Scientist: The target is a NUDIX domain-containing protein from Rhodococcus: MASSEPGRHDSRGSADIAGELGAASLPARWKSTGFWTNSCSGHPCRGEKLPAAVARRVDEVLGIIPADITLILPDFRCRTVTKAGILENSICPVYRVTAHTRLVHPDPNEVEILAWIPWTALVARAGGDARSLKPCCREQVRRLRLLGPDPRRWQASPNSGLPPAARTA

The starting design is a 65-residue minibinder: MLTEKQKEVMKEEMAELFPKGLNDDHLESLFLMIRDYVAVESEQSGDAKVTIEDIRKFAKEQKEN

This is the structural model for those sequences.
Amino acid sequence: MASSEPGRHDSRGSADIAGELGAASLPARWKSTGFWTNSCSGHPCRGEKLPAAVARRVDEVLGIIPADITLILPDFRCRTVTKAGILENSICPVYRVTAHTRLVHPDPNEVEILAWIPWTALVARAGGDARSLKPCCREQVRRLRLLGPDPRRWQASPNSGLPPAARTA
Amino acid sequence: MLTEKQKEVMKEEMAELFPKGLNDDHLESLFLMIRDYVAVESEQSGDAKVTIEDIRKFAKEQKEN
Repeated sequence: MASSEPGRHDSRGSADIAGELGAASLPARWKSTGFWTNSCSGHPCRGEKLPAAVARRVDEVLGIIPADITLILPDFRCRTVTKAGILENSICPVYRVTAHTRLVHPDPNEVEILAWIPWTALVARAGGDARSLKPCCREQVRRLRLLGPDPRRWQASPNSGLPPAARTA
Repeated sequence: MLTEKQKEVMKEEMAELFPKGLNDDHLESLFLMIRDYVAVESEQSGDAKVTIEDIRKFAKEQKEN
């Protein structure tokens, strides 16, 4: 249980898909525990570079093929407590993903409800009573809001910003 | 507060988006996101009033690709 799905100690990727329609919107996943979380997370397989892991997980979770994958938060860390009580503090670089379509085919084993949520609404939720956002998602939003109000315009970070543990080659 | 009328409209407008159905927890969670969006868009704070038109707009945006 402690090593199953929560982040490992090092090297994992996160993805948020920037949507386009009136307001910048991102797909968020709702879990039966009552929490919304980011669009997609996952661990690189052995030998897999982080952008490849992002592309694979986005396809697995949401059934779409990314058009662009851009590193946004190279040094983000995700702190969680497993059901076994183990504190995990994993490096979780955050990527922006774009796609040619907003039509997604969520995997029902990964997603109970998916909704496209305007970025401004996510920011408001993260700033208020954030019990409806998973802690890592809340902190992700709190960090990303500092980059500007439009996810499509967040400045890319160079790969040199990745911690050594997150680099692959 | 999520009213019974609001629940009814949400179920009706979003039925095709959620073929497994929406329970009360789903409806409340979605409603709170709509309320936060309305609050930001209208520069209100706290318990922004969510109209039926706000719910329909949100549902329409979920359907657009």

Where do they meet?

Colleague: The binder's second helix lies across target W30, W36, I113 and I117 and reaches R125. Its third helix meets the target strand at A115 and W116, and its tail lies by target R102. All structures and binding outcomes here are computed predictions, not measurements.

Scientist: The first design is D25E/L32E/N65P. What do the original residues touch, and what happens?

Colleague: Binder D25 rests on target W30, L32 has a backbone hydrogen bond with R125, and N65 lies against R102. The result is a predicted gain, so this becomes the parent, the design that further changes build on. E25 stays on W30, P65 meets target L103, and E32 adds a salt bridge to R125. That charge pairing may help, though the changes aren't separated.

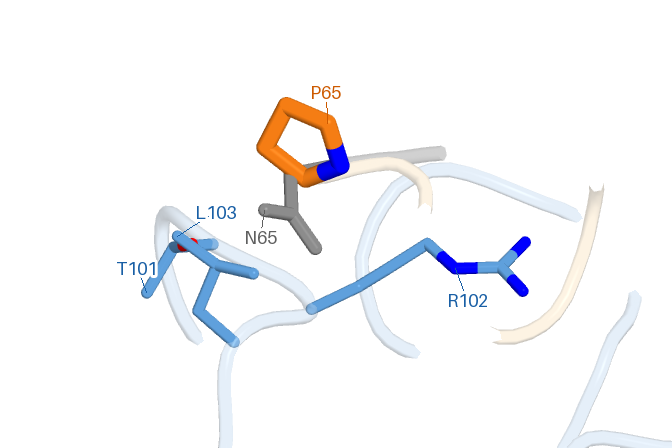
N65P near target T101, R102 and L103, with the old side chain gray, the new one orange and target residues blue. Only one of the repeated predictions is pictured each time, with dashes for its possible hydrogen bonds; the text follows the consensus of the predictions, so the two can differ.

Scientist: What about E32A/M33Q/F58W? Besides E32's bridge, the parent has M33 against target W36, I117 and R125, and F58 grazing A115 and W116.

Colleague: The predicted effect is negative. A32 has no steady contact, and W58 only grazes target A115. Q33 hydrogen-bonds to R125 but puts a polar amide against W36 and I117, which probably suit methionine better.

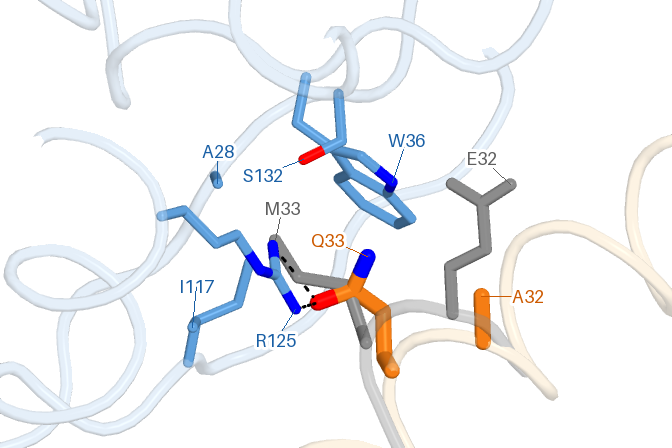
M33Q and E32A with target W36, I117 and R125.

Scientist: Binder H26 touches target W30 and I113 and hydrogen-bonds to E112, while S29 bonds with W30 and W36. How does H26D/S29D fare?

Colleague: It is expected to hurt. D26 leaves target W30 and puts negative charge near E112, and D29 loses the hydrogen bonds and the W36 contact. Carboxylates seem poorly suited to this aromatic patch with an acidic edge.

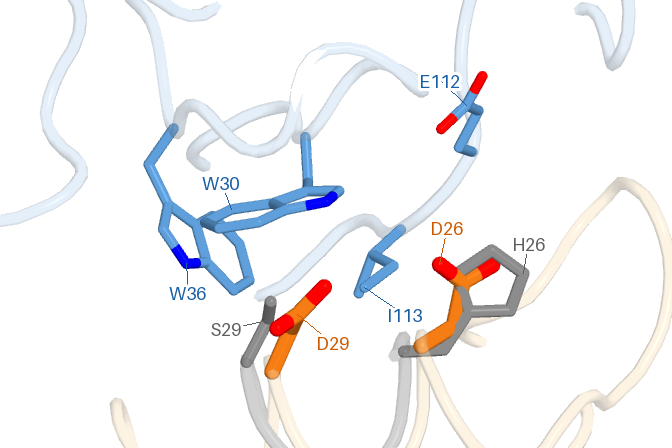
S29D and H26D among target W30, W36, E112 and I113.

Scientist: And S29A/E64K? S29 sits against both target tryptophans, and E64 only brushes target R102.

Colleague: That gives a predicted gain, and both changes carry forward. A29 gives up the hydrogen bond to target W30 but still touches both rings and keeps the backbone bond to W36. Alanine favors helices and is easier to bury than serine, which may explain it. K64 remains peripheral.

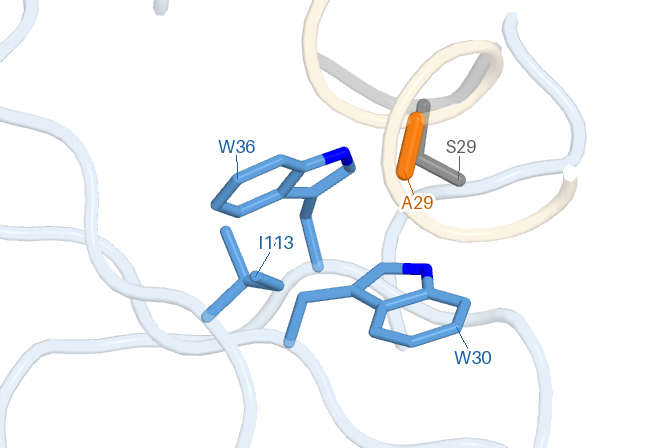
S29A beside target W30, W36 and I113.

Scientist: Take H26E/K64N, with H26 lying on target W30 and I113 and K64 skimming R102.

Colleague: The predicted loss is large. E26 keeps those contacts but brings its charge near target E112, so repulsion is a likely contributor. N64 has no steady partner, and binder E61 loses a backbone hydrogen bond with target R102.

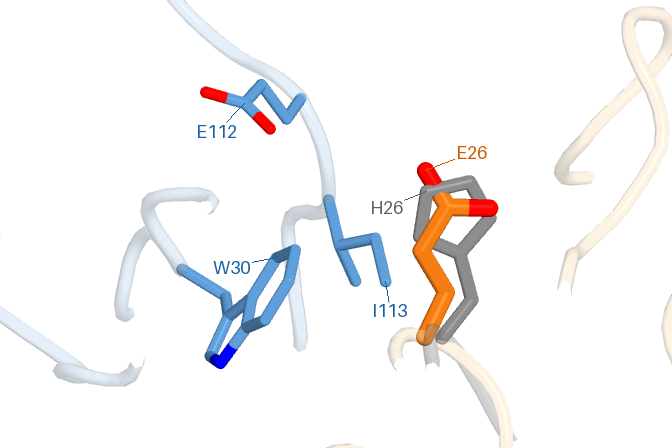
H26E with target W30, E112 and I113.

Scientist: In F18L/A29E/F58D, the old residues touch target I113, the tryptophan pair and, lightly, A115 and W116, respectively. What follows?

Colleague: A strongly negative predicted effect. The binder finds no reliable placement, so new contacts can't be read. Glutamate may fit badly against the tryptophans, and removing two phenylalanines could weaken the binder's own packing.

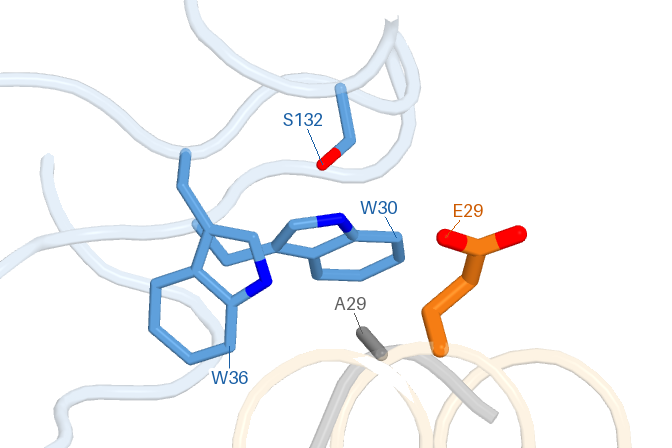
A29E laid onto the parent's pose, near target W30, W36 and S132.

Scientist: Binder D36 forms a salt bridge with target R125. Q62 lies on target A115 and W116 and hydrogen-bonds to the W116 backbone. What does D36Y/Q62Y do?

Colleague: It is expected to hurt badly. Y36 touches target A124 and R125 without pairing charges, and Y62 bonds to the L114 backbone instead of W116. The rings apparently fail to make up for two specific polar links.

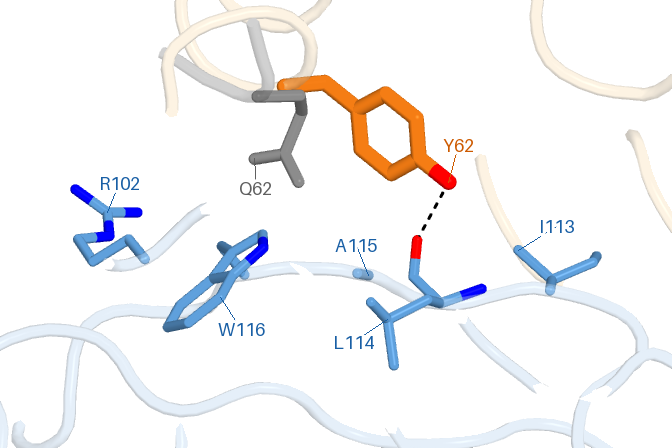
Q62Y near target L114, A115 and W116.

Scientist: How about F18Y/K20R/E32K? F18 rests on target I113, K20 on P108, and E32 bonds with R125 and S132.

Colleague: There is a large predicted loss. Y18 adds a hydrogen bond to the target L114 backbone, and R20 stays on P108. K32, however, loses the salt bridge and the S132 bond. Positive charge beside target R125 is the likeliest cause, so this says little about the tyrosine.

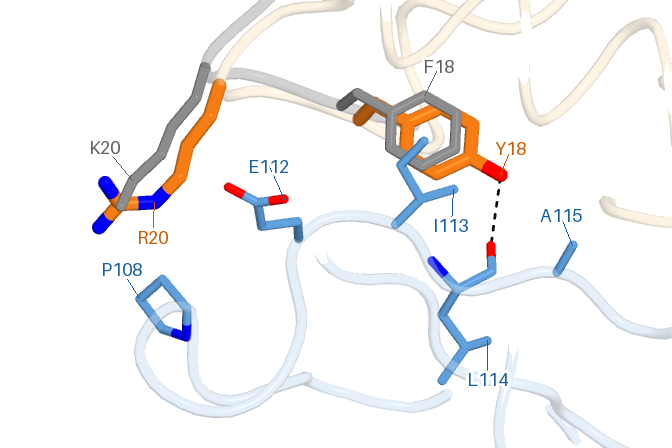
F18Y and K20R with target P108, I113 and L114.

Scientist: A29L/L30V keeps both positions hydrophobic. Binder A29 touches target W30 and W36, and binder L30 touches W36 and I113. What comes out?

Colleague: The predicted effect is strongly negative. V30 keeps its partners, but L29 leaves both tryptophans for target I113, and binder E25 and H26 come off target W30. Leucine at 29 is probably too big for the helix to lie close.

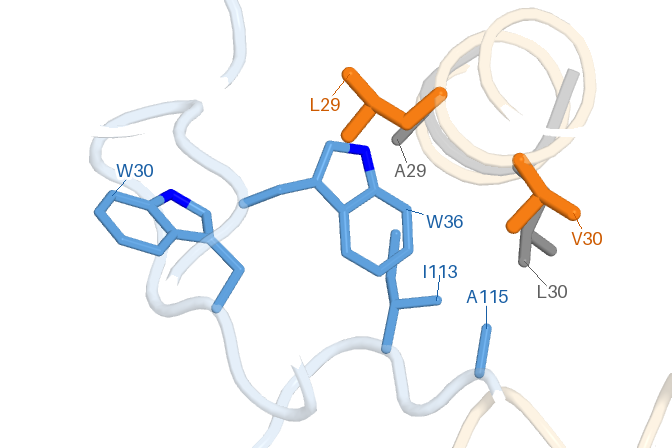
A29L and L30V against target W30, W36 and I113.

Scientist: Consider M33Y/D36R/K64D. M33 spans target W36, I117 and R125, D36 pairs with R125, and K64 grazes R102.

Colleague: Together they are expected to hurt considerably. Y33 keeps methionine's partners, and D64 has no steady contact. R36 replaces attraction to target R125 with like charge, the most obvious suspect.

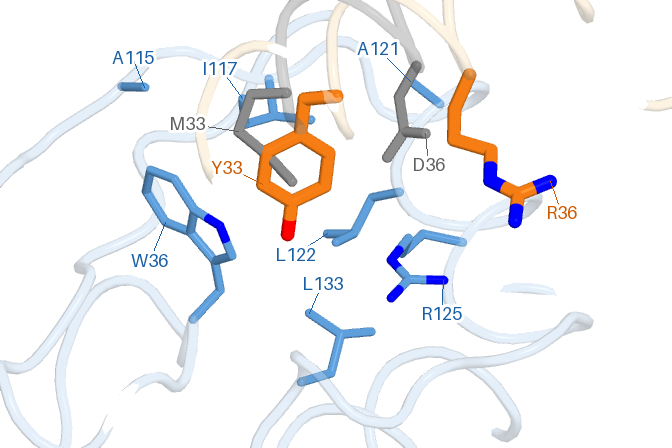
M33Y and D36R near target W36, I117 and R125.

Scientist: What of L30K/E61P? L30 lies on target W36 and I113, and E61 has that backbone bond with R102.

Colleague: It brings a large predicted loss, and the binder shifts. K30 leaves its hydrophobic partners for target A115 and the L114 backbone, while P61 touches V104. Lysine likely suits the nonpolar patch poorly, and proline may distort the third helix.

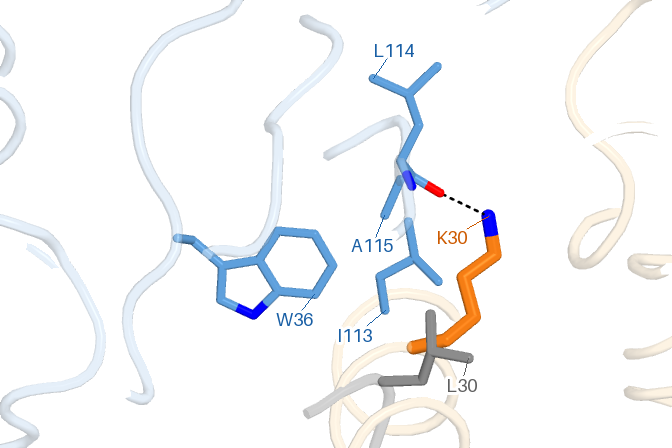
L30K with target W36, I113, L114 and A115.

Scientist: D36M/F58Y changes the aspartate paired with target R125 and the ring that skims A115 and W116. How does it do?

Colleague: The predicted effect is negative. M36 touches target I117, A121 and R125, and Y58 hydrogen-bonds to the W116 backbone. Those additions seem not to repay the lost salt bridge.

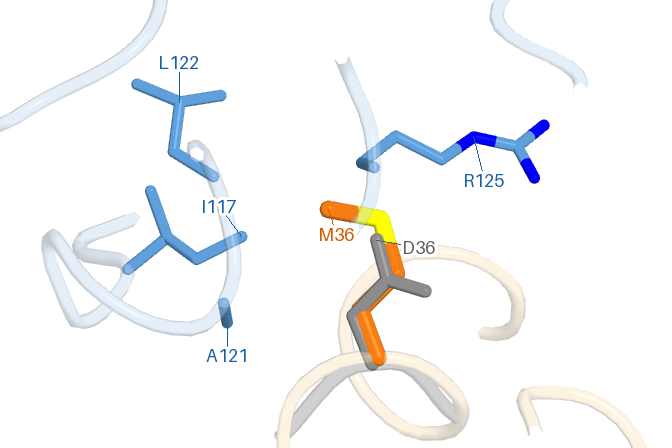
D36M among target I117, A121, L122 and R125.

Scientist: And H26M/V40Q/P65W? H26 sits on target W30 and I113, V40 on T120 and A121, and P65 barely reaches T101 and R102.

Colleague: That is expected to hurt. M26 and Q40 keep their partners, M26 adds target E112, and W65 lies on target L21 and R102. Binder A29 loses its packing against target W36, but the contacts don't clearly explain the result.

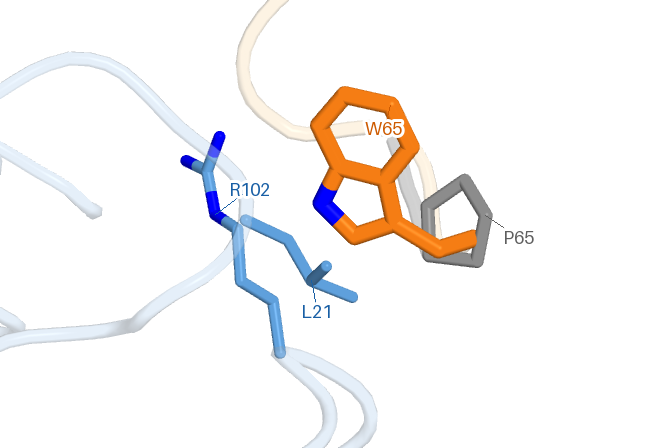
P65W beside target L21 and R102.

Scientist: In the parent, L22 grazes target I113, L30 covers W36 and I113, and E61 bonds with R102. What about L22F/L30S/E61K?

Colleague: The predicted loss is large. F22 has no steady contact, S30 hardly reaches target W36 and I113, and K61 only brushes target E20. Serine probably leaves the hydrophobic patch underfilled, and losing the R102 bond may add to the cost.

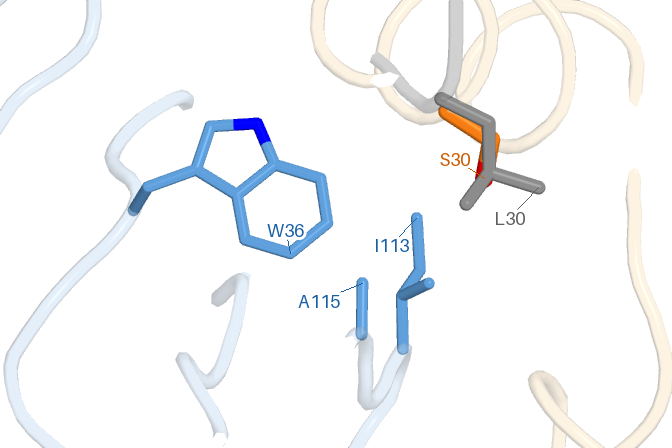
L30S near target W36, I113 and A115.

Scientist: L30T/Q62E alters that same leucine and the glutamine bonded to the target W116 backbone. What is the outcome?

Colleague: A strongly negative predicted effect, with no trustworthy pose. Threonine is smaller and more polar than leucine, and glutamate lacks glutamine's side-chain hydrogen bond donor. Either could matter.

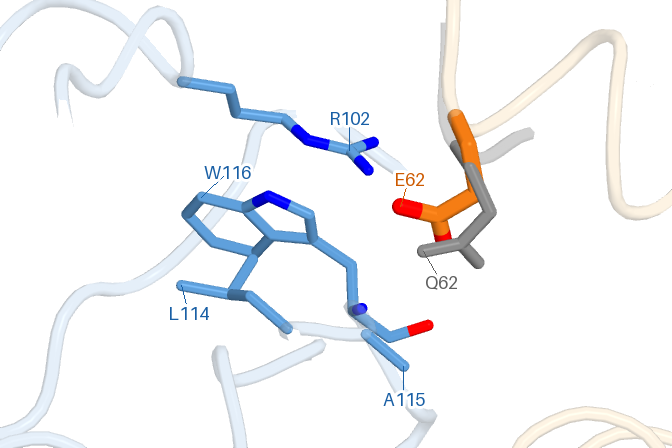
Q62E laid onto the parent's pose, by target R102, A115 and W116.

Scientist: Suppose L30 stays, and the design is H26E/Q62E, replacing the residues on target W30 and I113 and on A115 and W116.

Colleague: This too is expected to hurt badly, and the placement is again uncertain. Both changes appeared in earlier predicted losses, though never alone. Repulsion from target E112 and a missing donor for the W116 backbone remain plausible reasons.

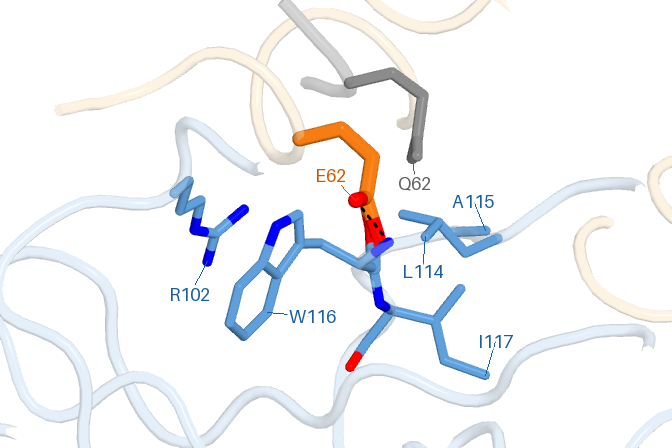
Q62E with target R102, A115, W116 and I117.

Scientist: What about F18Y/E32Q/E41M? F18 touches target I113, E32 bonds with R125 and S132, and E41 has no steady target contact.

Colleague: The predicted effect is positive, making this the parent. Y18 stays on target I113 and hydrogen-bonds to the L114 backbone, a plausible benefit. Q32 loses the salt bridge but lies against R125 and keeps the S132 bond, so this position need not be acidic. M41 makes no steady contact, and no single change can take the credit.

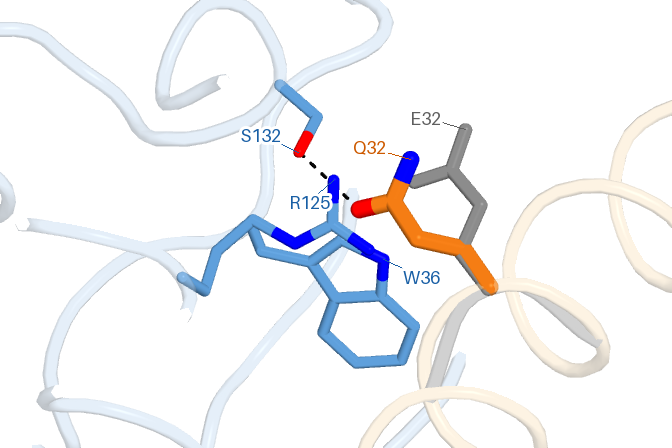
E32Q near target W36, R125 and S132.

Scientist: Here E61 has both a backbone bond and a salt bridge with target R102, while P65 skims T101, R102 and L103. How does E61R/P65N compare?

Colleague: It shows a predicted loss. R61 keeps the backbone bond and hydrogen-bonds to target S25, but the salt bridge goes. N65 is as peripheral as proline, so the charge reversal is the likelier cause.

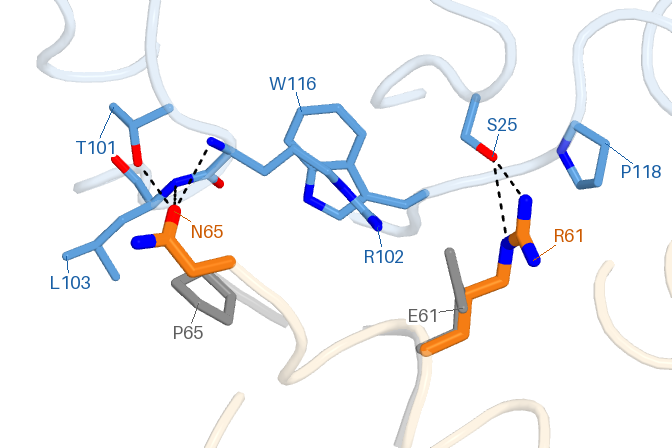
E61R and P65N with target S25, T101, R102 and L103.

Scientist: And E25L/A29V, where E25 rests on target W30 and A29 on both tryptophans?

Colleague: The prediction is essentially unchanged, so the parent stays. L25 still touches target W30, and V29 touches both rings, though without the backbone bond to W36. Valine seems compact enough to fit where leucine did not.

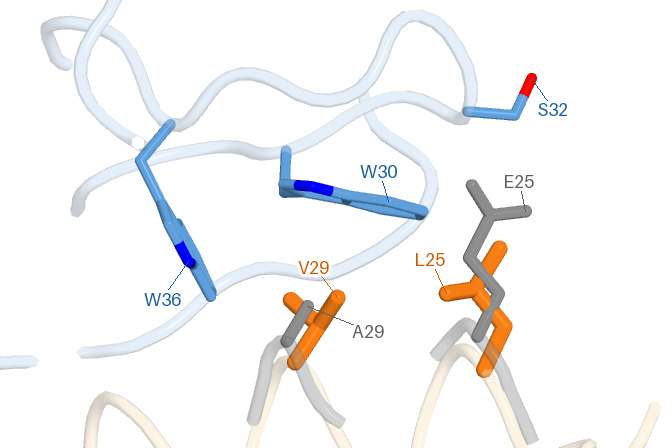
A29V and E25L beside target W30, S32 and W36.

Scientist: Which design is best overall?

Colleague: The one carrying F18Y/D25E/S29A/L32Q/E41M/E64K/N65P relative to the start. It has a large predicted gain and a confidently modelled interface: MLTEKQKEVMKEEMAELYPKGLNDEHLEALFQMIRDYVAVMSEQSGDAKVTIEDIRKFAKEQKKP

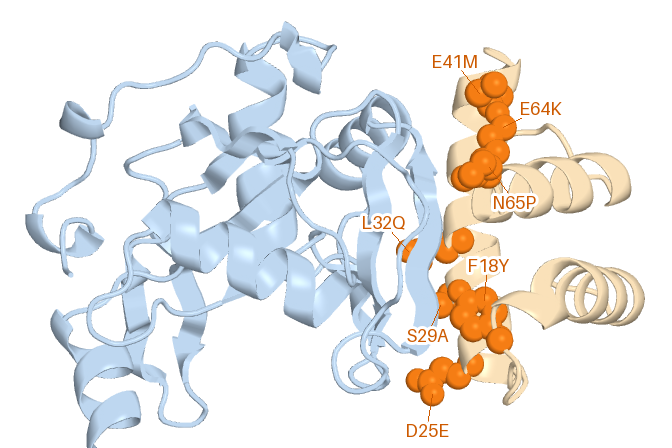
The final complex, with the target pale blue, the binder pale orange and side chains that differ from the start as orange spheres.

Scientist: So what does this target want from a binder?

Colleague: The predictions favor a close-lying helix over target W30, W36, I113 and I117, with histidine at binder position 26, a small uncharged residue at 29, leucine at 30 and methionine at 33. Binder Y37 and V40 extend that surface to target P118, T120 and A121.

Around it they favor matched polar groups: binder D36 and E61 paired with target R125 and R102, Q62 and Y18 bonded to the target backbone at W116 and L114, and glutamine or glutamate at 32 reaching S132.

They disfavor acids at binder positions 26, 29 and 62, positive charge at 32, 36 and 61, bulk at 29, smaller or polar residues at 30, and trading D36's salt bridge for extra packing. Since the changes came in groups, each preference is an inference.